A long helical surface with a greasy middle and charged edges poses two chemical problems at once. A binder has to cover exposed leucines and valines while also getting along with the acids and arginines around them. Here that surface belonged to a MerR family transcriptional regulator from an Alphaproteobacteria bacterium.

Target sequence: MIAFDELMRRFAELNAAELSRWVENRWVVPETATEEGGERWVFHEVDVARVELILDIRREFAVDDEALSLVLSLLDQVYSLRRQMRRLCDALEQQPPEIRDAIRRALPPASRET

Starting minibinder, 93 residues: SDDVIFRLSAFFKLKDGTYALIELEQYIDSLTMVLAYKGPKTEEEIRKFGEKFKKVLLKRGKKYGEEVDVEVEIDPEGKSEEFKKLVEEAEKQ

In silico complex, binder last:
Amino acid sequence: MIAFDELMRRFAELNAAELSRWVENRWVVPETATEEGGERWVFHEVDVARVELILDIRREFAVDDEALSLVLSLLDQVYSLRRQMRRLCDALEQQPPEIRDAIRRALPPASRET
Amino acid sequence: SDDVIFRLSAFFKLKDGTYALIELEQYIDSLTMVLAYKGPKTEEEIRKFGEKFKKVLLKRGKKYGEEVDVEVEIDPEGKSEEFKKLVEEAEKQ
Repeated sequence: MIAFDELMRRFAELNAAELSRWVENRWVVPETATEEGGERWVFHEVDVARVELILDIRREFAVDDEALSLVLSLLDQVYSLRRQMRRLCDALEQQPPEIRDAIRRALPPASRET
Repeated sequence: SDDVIFRLSAFFKLKDGTYALIELEQYIDSLTMVLAYKGPKTEEEIRKFGEKFKKVLLKRGKKYGEEVDVEVEIDPEGKSEEFKKLVEEAEKQ
């Protein structure tokens, strides 16, 4: 994990005003740490990768902010739905096999690779 | 033949006039990303975008202790009926 200033040093094309705007728009969501002198942002590996993605997309595809927001929203929705799916699977695994089997039988038929 | 657990998509236009649709389909063991496009971008450029998107998905999956199997598929002429309809509607604006 790294601080705001270190992140900007890592990416030469990134400036403080632009990065601050991305955080305010929730395009990047760093952890907030409370320290003497106020709050500061801490960027984890996933946050750094997300910054890199934004820079690469803007550099290579020249997308506007609206399209970029859609791409980032799509990424967030994937993980929100995957987390919900995992919670449901965990809850189902706590049920007796009869209940799990009943639920499986109520689902539409499926074809599986083998 | 595989069941899709959920499907998400985003449609947008790039500054060079390329229309793009990202479609994500979650299966039991994998996530498939289909990138449909029509316009000046090349298949190689669209694939590079998909691989960068995949990189973020993989790192976020690792944060939660998950291995995410992501497959990237390109539809270079946007042949799906859904994509064609979206492009047609966007061009009328």

The binder met the site mainly with one helix and two strands. Each variant made one replacement in the working design, the best found up to that point. All structures and binding changes came from a prediction model, and none was measured.

## Val56→Ile

Val56, on the binder's helix, rested against the target's Leu53 and Leu75. The Val56→Ile variant was predicted to bind worse and was dropped. Isoleucine touched the same leucines, and binder Lys59 gained a salt bridge to target Glu52. The contacts did not explain the decline, though the extra carbon may have crowded an already snug spot.

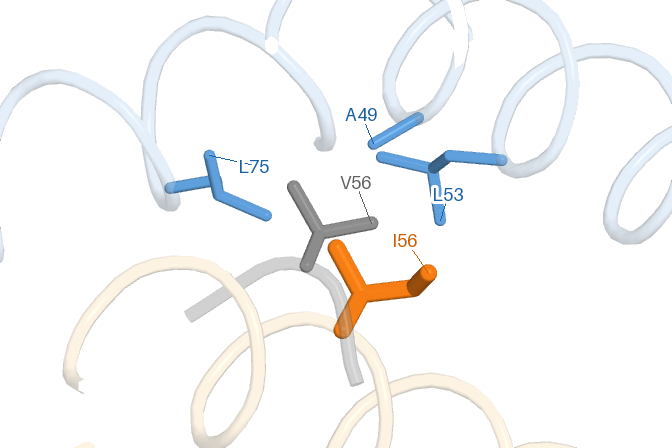
Val56→Ile beside target Ala49, Leu53 and Leu75, with the old side chain gray, the new one orange and target residues blue. In every panel, a dashed line is a polar contact in that particular model; a bond that most other predictions lack is treated as absent in the text.

## Lys15→Leu

The binder's Lys15 lay in a loop against target Ala62 and Asp64. Following Lys15→Leu, predicted binding was essentially unaltered, and lysine stayed. Leucine touched Ala62 and Val63, and its backbone hydrogen-bonded to that of Ala62. Trading a charged neighbor for a greasy one seemed to be an even exchange.

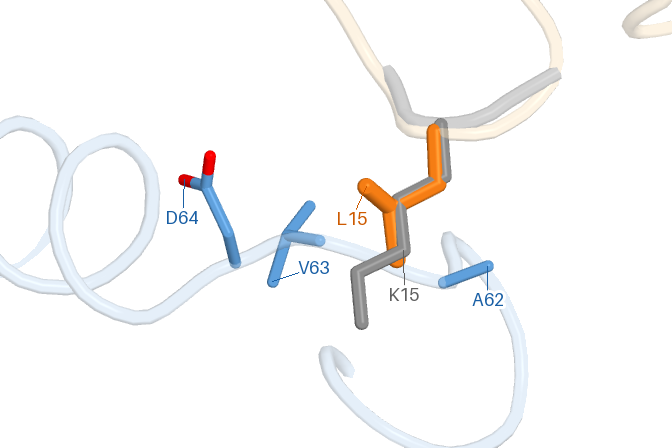
Lys15→Leu with target Ala62, Val63 and Asp64.

## Val68→Pro

Val68, in another binder loop, leaned on target Arg82. Val68→Pro was likely a wash for predicted binding and was not kept. Proline preserved that contact, while the backbone of binder Gly61 lost its hydrogen bond to target Tyr79. Either small nonpolar side chain apparently served here.

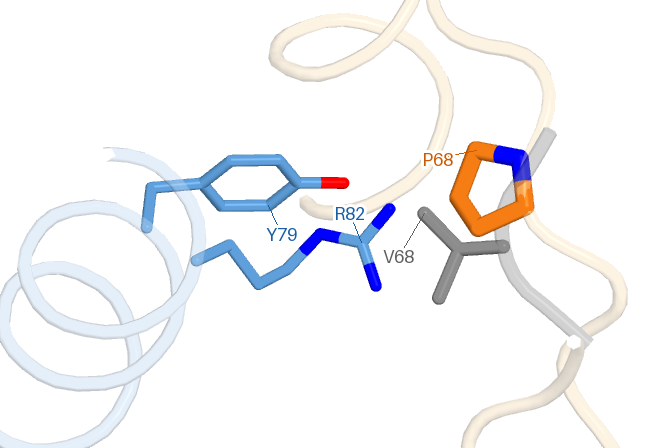
Val68→Pro with target Tyr79 and Arg82.

## Leu58→Arg

Leu58, on the binder's helix, only grazed target Tyr79. The Leu58→Arg variant was modelled as neither stronger nor weaker than the working design, so leucine remained. Arginine found no lasting partner on the target, which probably explains why even a new charge mattered so little.

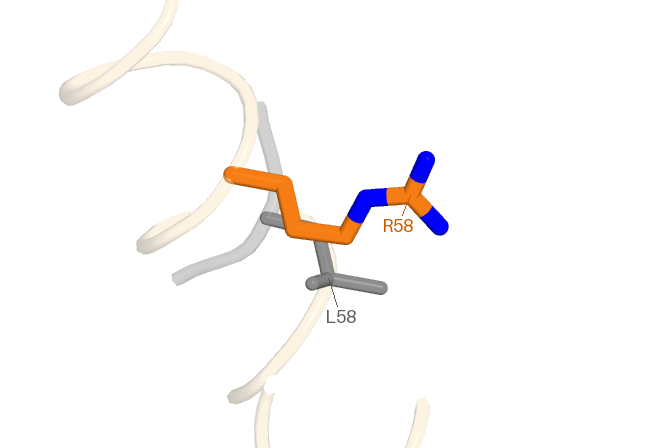
Leu58→Arg, with no target residue near enough to draw.

## Ala10→Ser

Ala10, on the binder's first strand, brushed target Leu70 and Leu74. The Ala10→Ser variant brought no predicted gain or loss and was set aside. Serine brushed the same leucines just as lightly, so its hydroxyl was presumably not buried enough to carry a cost.

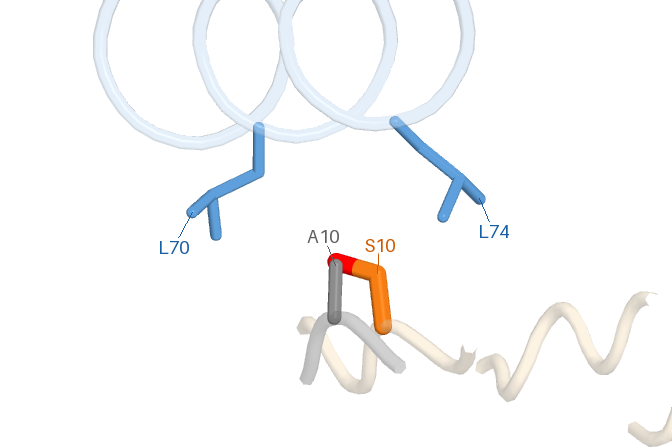
Ala10→Ser with target Leu70 and Leu74.

## Glu45→Lys

The binder's Glu45 sat on its helix, in faint contact with target Phe61. Following Glu45→Lys, predicted binding was enhanced, and this variant became the working design. Lysine formed a salt bridge with target Glu60. Reversing the charge probably helped by giving that acid a partner in place of another acid. Nonpolar contacts also appeared elsewhere, including binder Ala10 with target Leu70 and binder Phe49 with target Leu53.

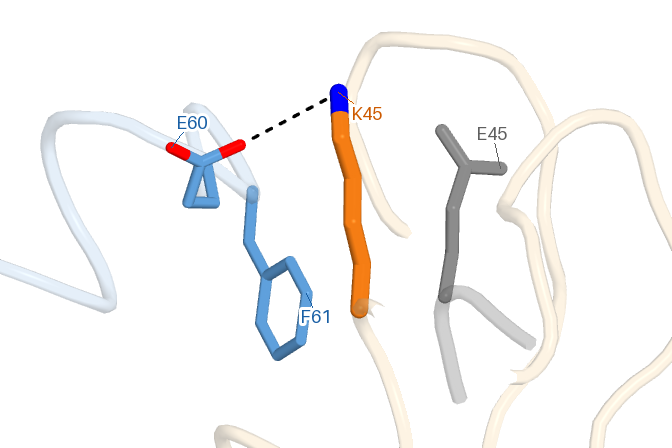
Glu45→Lys with target Glu60 and Phe61.

## Phe6→Ser

Phe6, on the binder's first strand, lay against target Leu81 and Arg82. Phe6→Ser was computed to be roughly a wash, and phenylalanine stayed. Serine hardly reached Leu81, and binder Leu8 lost touch with target Val78 and Leu81. New contacts may have compensated: binder Ile5 met Leu81, Gln26 met Val78, and the backbone of Tyr27 hydrogen-bonded to target Arg82.

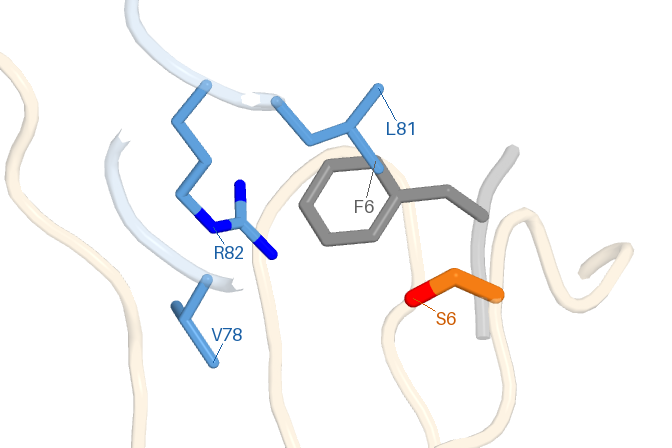
Phe6→Ser with target Val78, Leu81 and Arg82.

## Lys52→Ile

In the working design, the binder's helical Lys52 made a salt bridge with target Asp56, although it also came close to the like charge of target Arg59. The Lys52→Ile variant was the weaker predicted binder and was discarded. Isoleucine merely skimmed target Leu53. The lost salt bridge had probably been worth more than any relief from Arg59, and little nonpolar contact came in return.

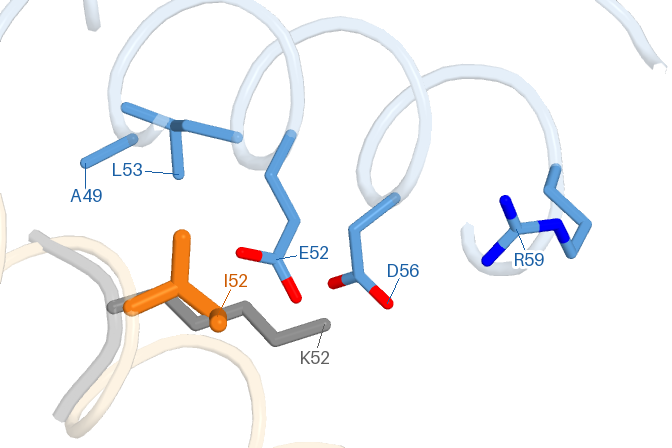
Lys52→Ile with target Ala49, Glu52, Leu53, Asp56 and Arg59.

## Leu24→Ile

Leu24, on the binder's second strand, contacted target Leu74. The Leu24→Ile variant showed no real change in predicted binding and was not adopted. Isoleucine reached both Leu74 and Val78, and binder Ile22 picked up target Val71. The two isomers seemed to cover this greasy patch about equally well, despite the added contacts.

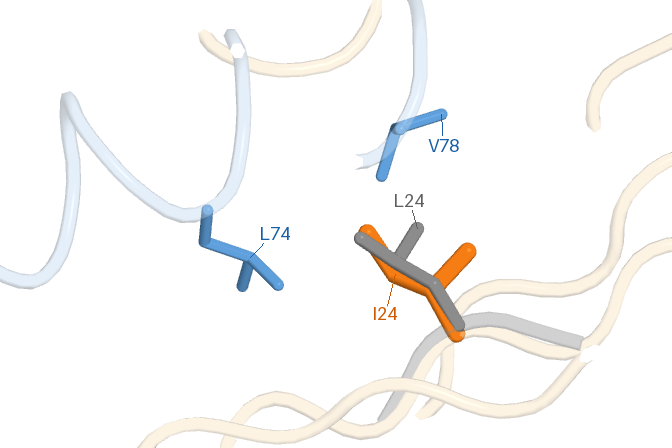
Leu24→Ile with target Leu74 and Val78.

## Phe53→Gln

Phe53 projected from the binder's helix onto target Val71, Leu74 and Leu75. Following Phe53→Gln, predicted binding was reduced, so the ring was retained. Glutamine touched Leu53, Val71 and Leu75 but no longer Leu74. A polar amide is costly to bury among side chains that cannot hydrogen-bond with it, and that likely outweighed new contacts from binder Leu24 and Leu31 to target Val78.

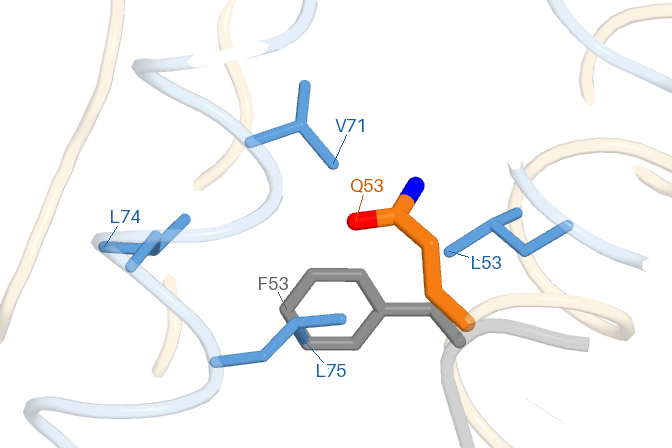
Phe53→Gln with target Leu53, Val71, Leu74 and Leu75.

## Phe11→Leu

Phe11, on the binder's first strand, had only glancing contact with target Leu70. Phe11→Leu looked like a wash in the prediction and was left behind. Leucine did not reliably reach the target. Binder Phe12 gained contact with Leu70, while binder Leu24 lost target Leu74. The ring at position 11 had probably contributed little to the interface.

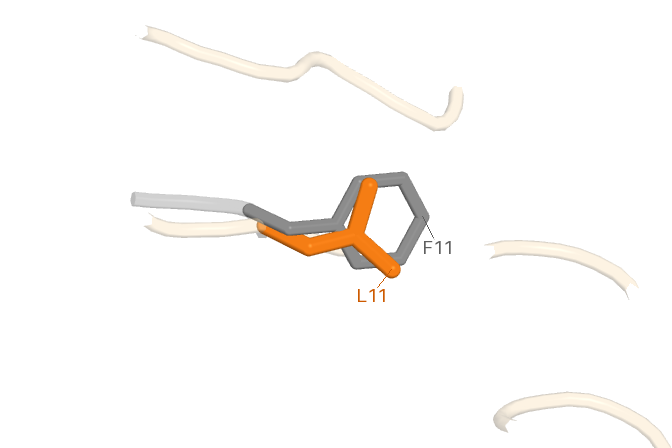
Phe11→Leu, with no target residue within drawing range.

## Asp3→Asn

Asp3, in a loop near the binder's N-terminus, had no consistent contact with the target. The Asp3→Asn variant was expected to bind about as well as the working design, which stayed as it was. Asparagine was equally unengaged, so removing the charge presumably changed little. Farther away, binder Glu66 lost its salt bridge to target Arg86, and binder Tyr64 settled against target Arg83.

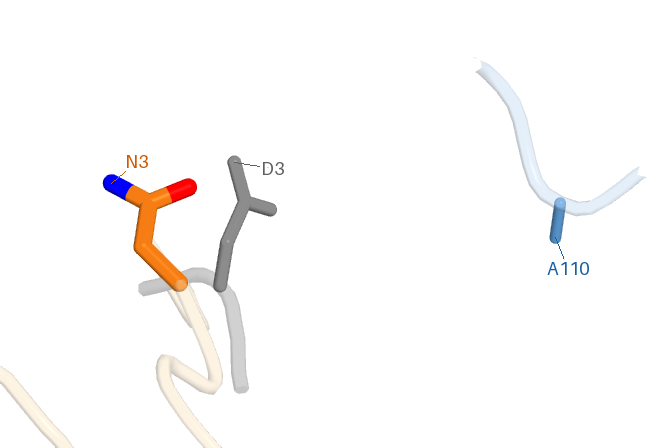
Asp3→Asn with target Ala110.

## Tyr64→Phe

In the working design, the binder's helical Tyr64 only lightly touched target Arg83. The Tyr64→Phe variant neither gained nor lost predicted affinity and was passed over. Phenylalanine rested against target Tyr79, and the even result suggested that the hydroxyl was dispensable.

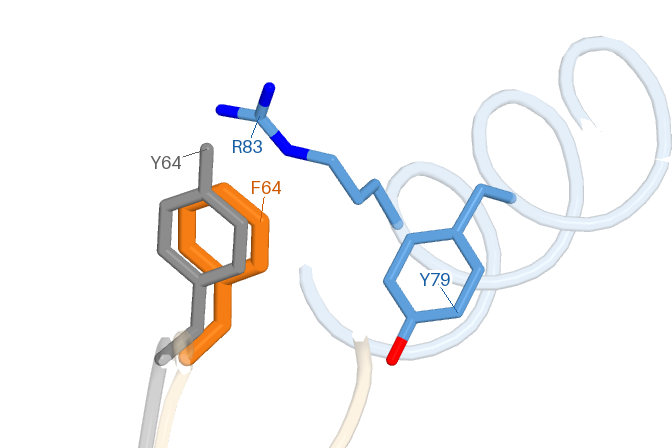
Tyr64→Phe with target Tyr79 and Arg83.

## Phe6→Val

The binder's Phe6 still spanned target Leu81 and Arg82. Following Phe6→Val, predicted binding fell, and the variant was rejected. Valine kept Leu81 but lost Arg82, while binder Leu24 gained target Val78. Size alone could not be the reason, because the smaller serine had been tolerated. Perhaps valine missed out on the compensating contacts seen with serine, but the structures did not settle this.

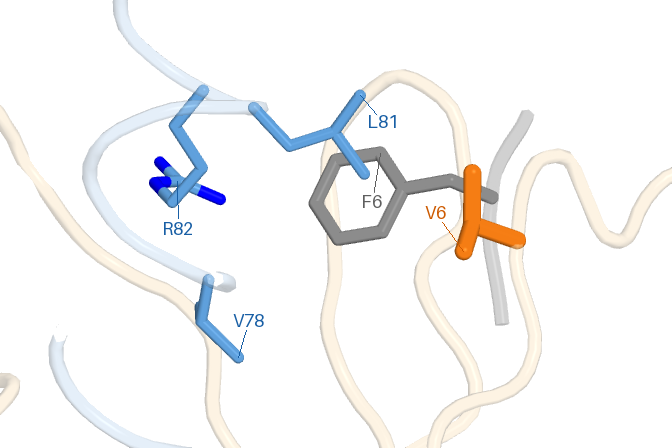
Phe6→Val with target Val78, Leu81 and Arg82.

## Arg60→Tyr

Arg60, on the binder's helix, lay against target Val46 and Tyr79 and formed a salt bridge with Asp76, but it also sat near the positive charge of target Arg50. Arg60→Tyr was predicted to be an improvement and joined Lys45 in the working design. Tyrosine kept the contacts with Val46 and Tyr79 and hydrogen-bonded to Arg50. Turning a repulsive neighbor into a partner, with a ring suited to the nonpolar surroundings, probably more than repaid the lost salt bridge. Binder Asp3 also gained contact with target Ser111.

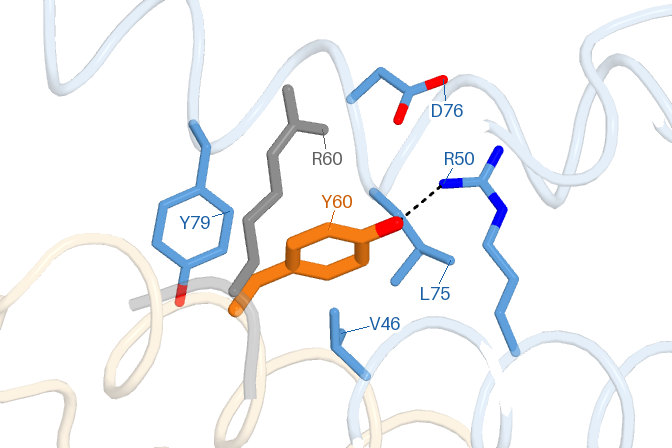
Arg60→Tyr with target Val46, Arg50, Leu75, Asp76 and Tyr79.

## Val56→Ile beside Tyr60

With Lys45 and Tyr60 in place, the binder's Val56 touched target Ala49, Leu53 and Leu75. The Val56→Ile variant built on this design was the weaker binder in the model, and valine stayed. Isoleucine held the same contacts, but binder Phe53 lost target Leu74, and binder Lys55 lost its salt bridge to target Glu52. A decline on both backgrounds supported the idea that this spot had no room to spare.

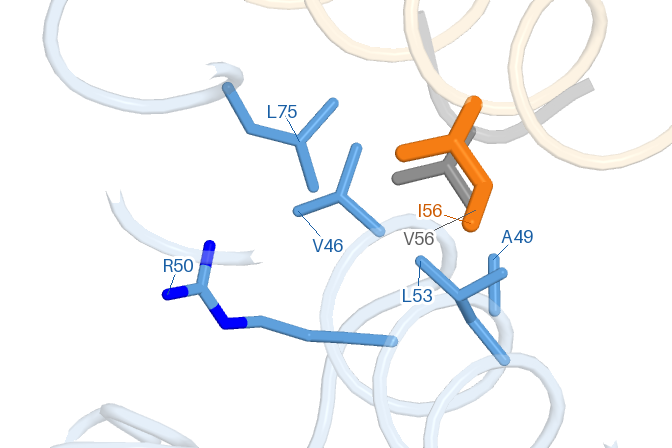
Val56→Ile with target Val46, Ala49, Arg50, Leu53 and Leu75.

## What this target wants

The best design carried Glu45→Lys + Arg60→Tyr. Its modelled interface was confident, and it was predicted to bind far better than the starting design.

Final sequence: SDDVIFRLSAFFKLKDGTYALIELEQYIDSLTMVLAYKGPKTEEKIRKFGEKFKKVLLKYGKKYGEEVDVEVEIDPEGKSEEFKKLVEEAEKQ

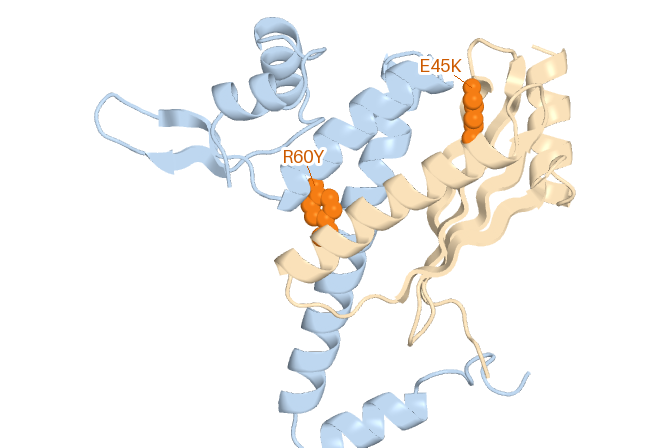
The whole final complex, with the target pale blue, the binder pale orange and the side chains that differ from the start as orange spheres.

In the middle of the site, the predictions favored nonpolar side chains that fit closely. Binder Phe49, Phe53, Val56 and Leu57 covered the patch running from target Leu53 and Ile57 to Val71, Leu74, Leu75 and Val78. From the strands, binder Phe6, Leu8, Phe12, Ile22 and Leu24 extended that cover from target Ala67 to Leu81. Several of these were never varied, so their importance rested on contacts alone.

At the edges, the predictions favored side chains matched to the local charges: binder Lys45 facing target Glu60, Lys52 facing Asp56, and a neutral, hydrogen-bonding Tyr60 beside Arg50. Binder Lys55, Lys59 and Glu66 supplied further salt bridges, though they went untested. Lightly engaged binder positions such as 3, 10, 11 and 58 tolerated the replacements tried but gained nothing from them.

The changes to avoid, as far as the predictions showed, were a polar glutamine at binder position 53, the bulkier isoleucine at 56, valine at 6, and giving up the salt bridge at 52 for isoleucine. The best returns came from keeping the greasy center intact and giving the target's charged rim suitable partners.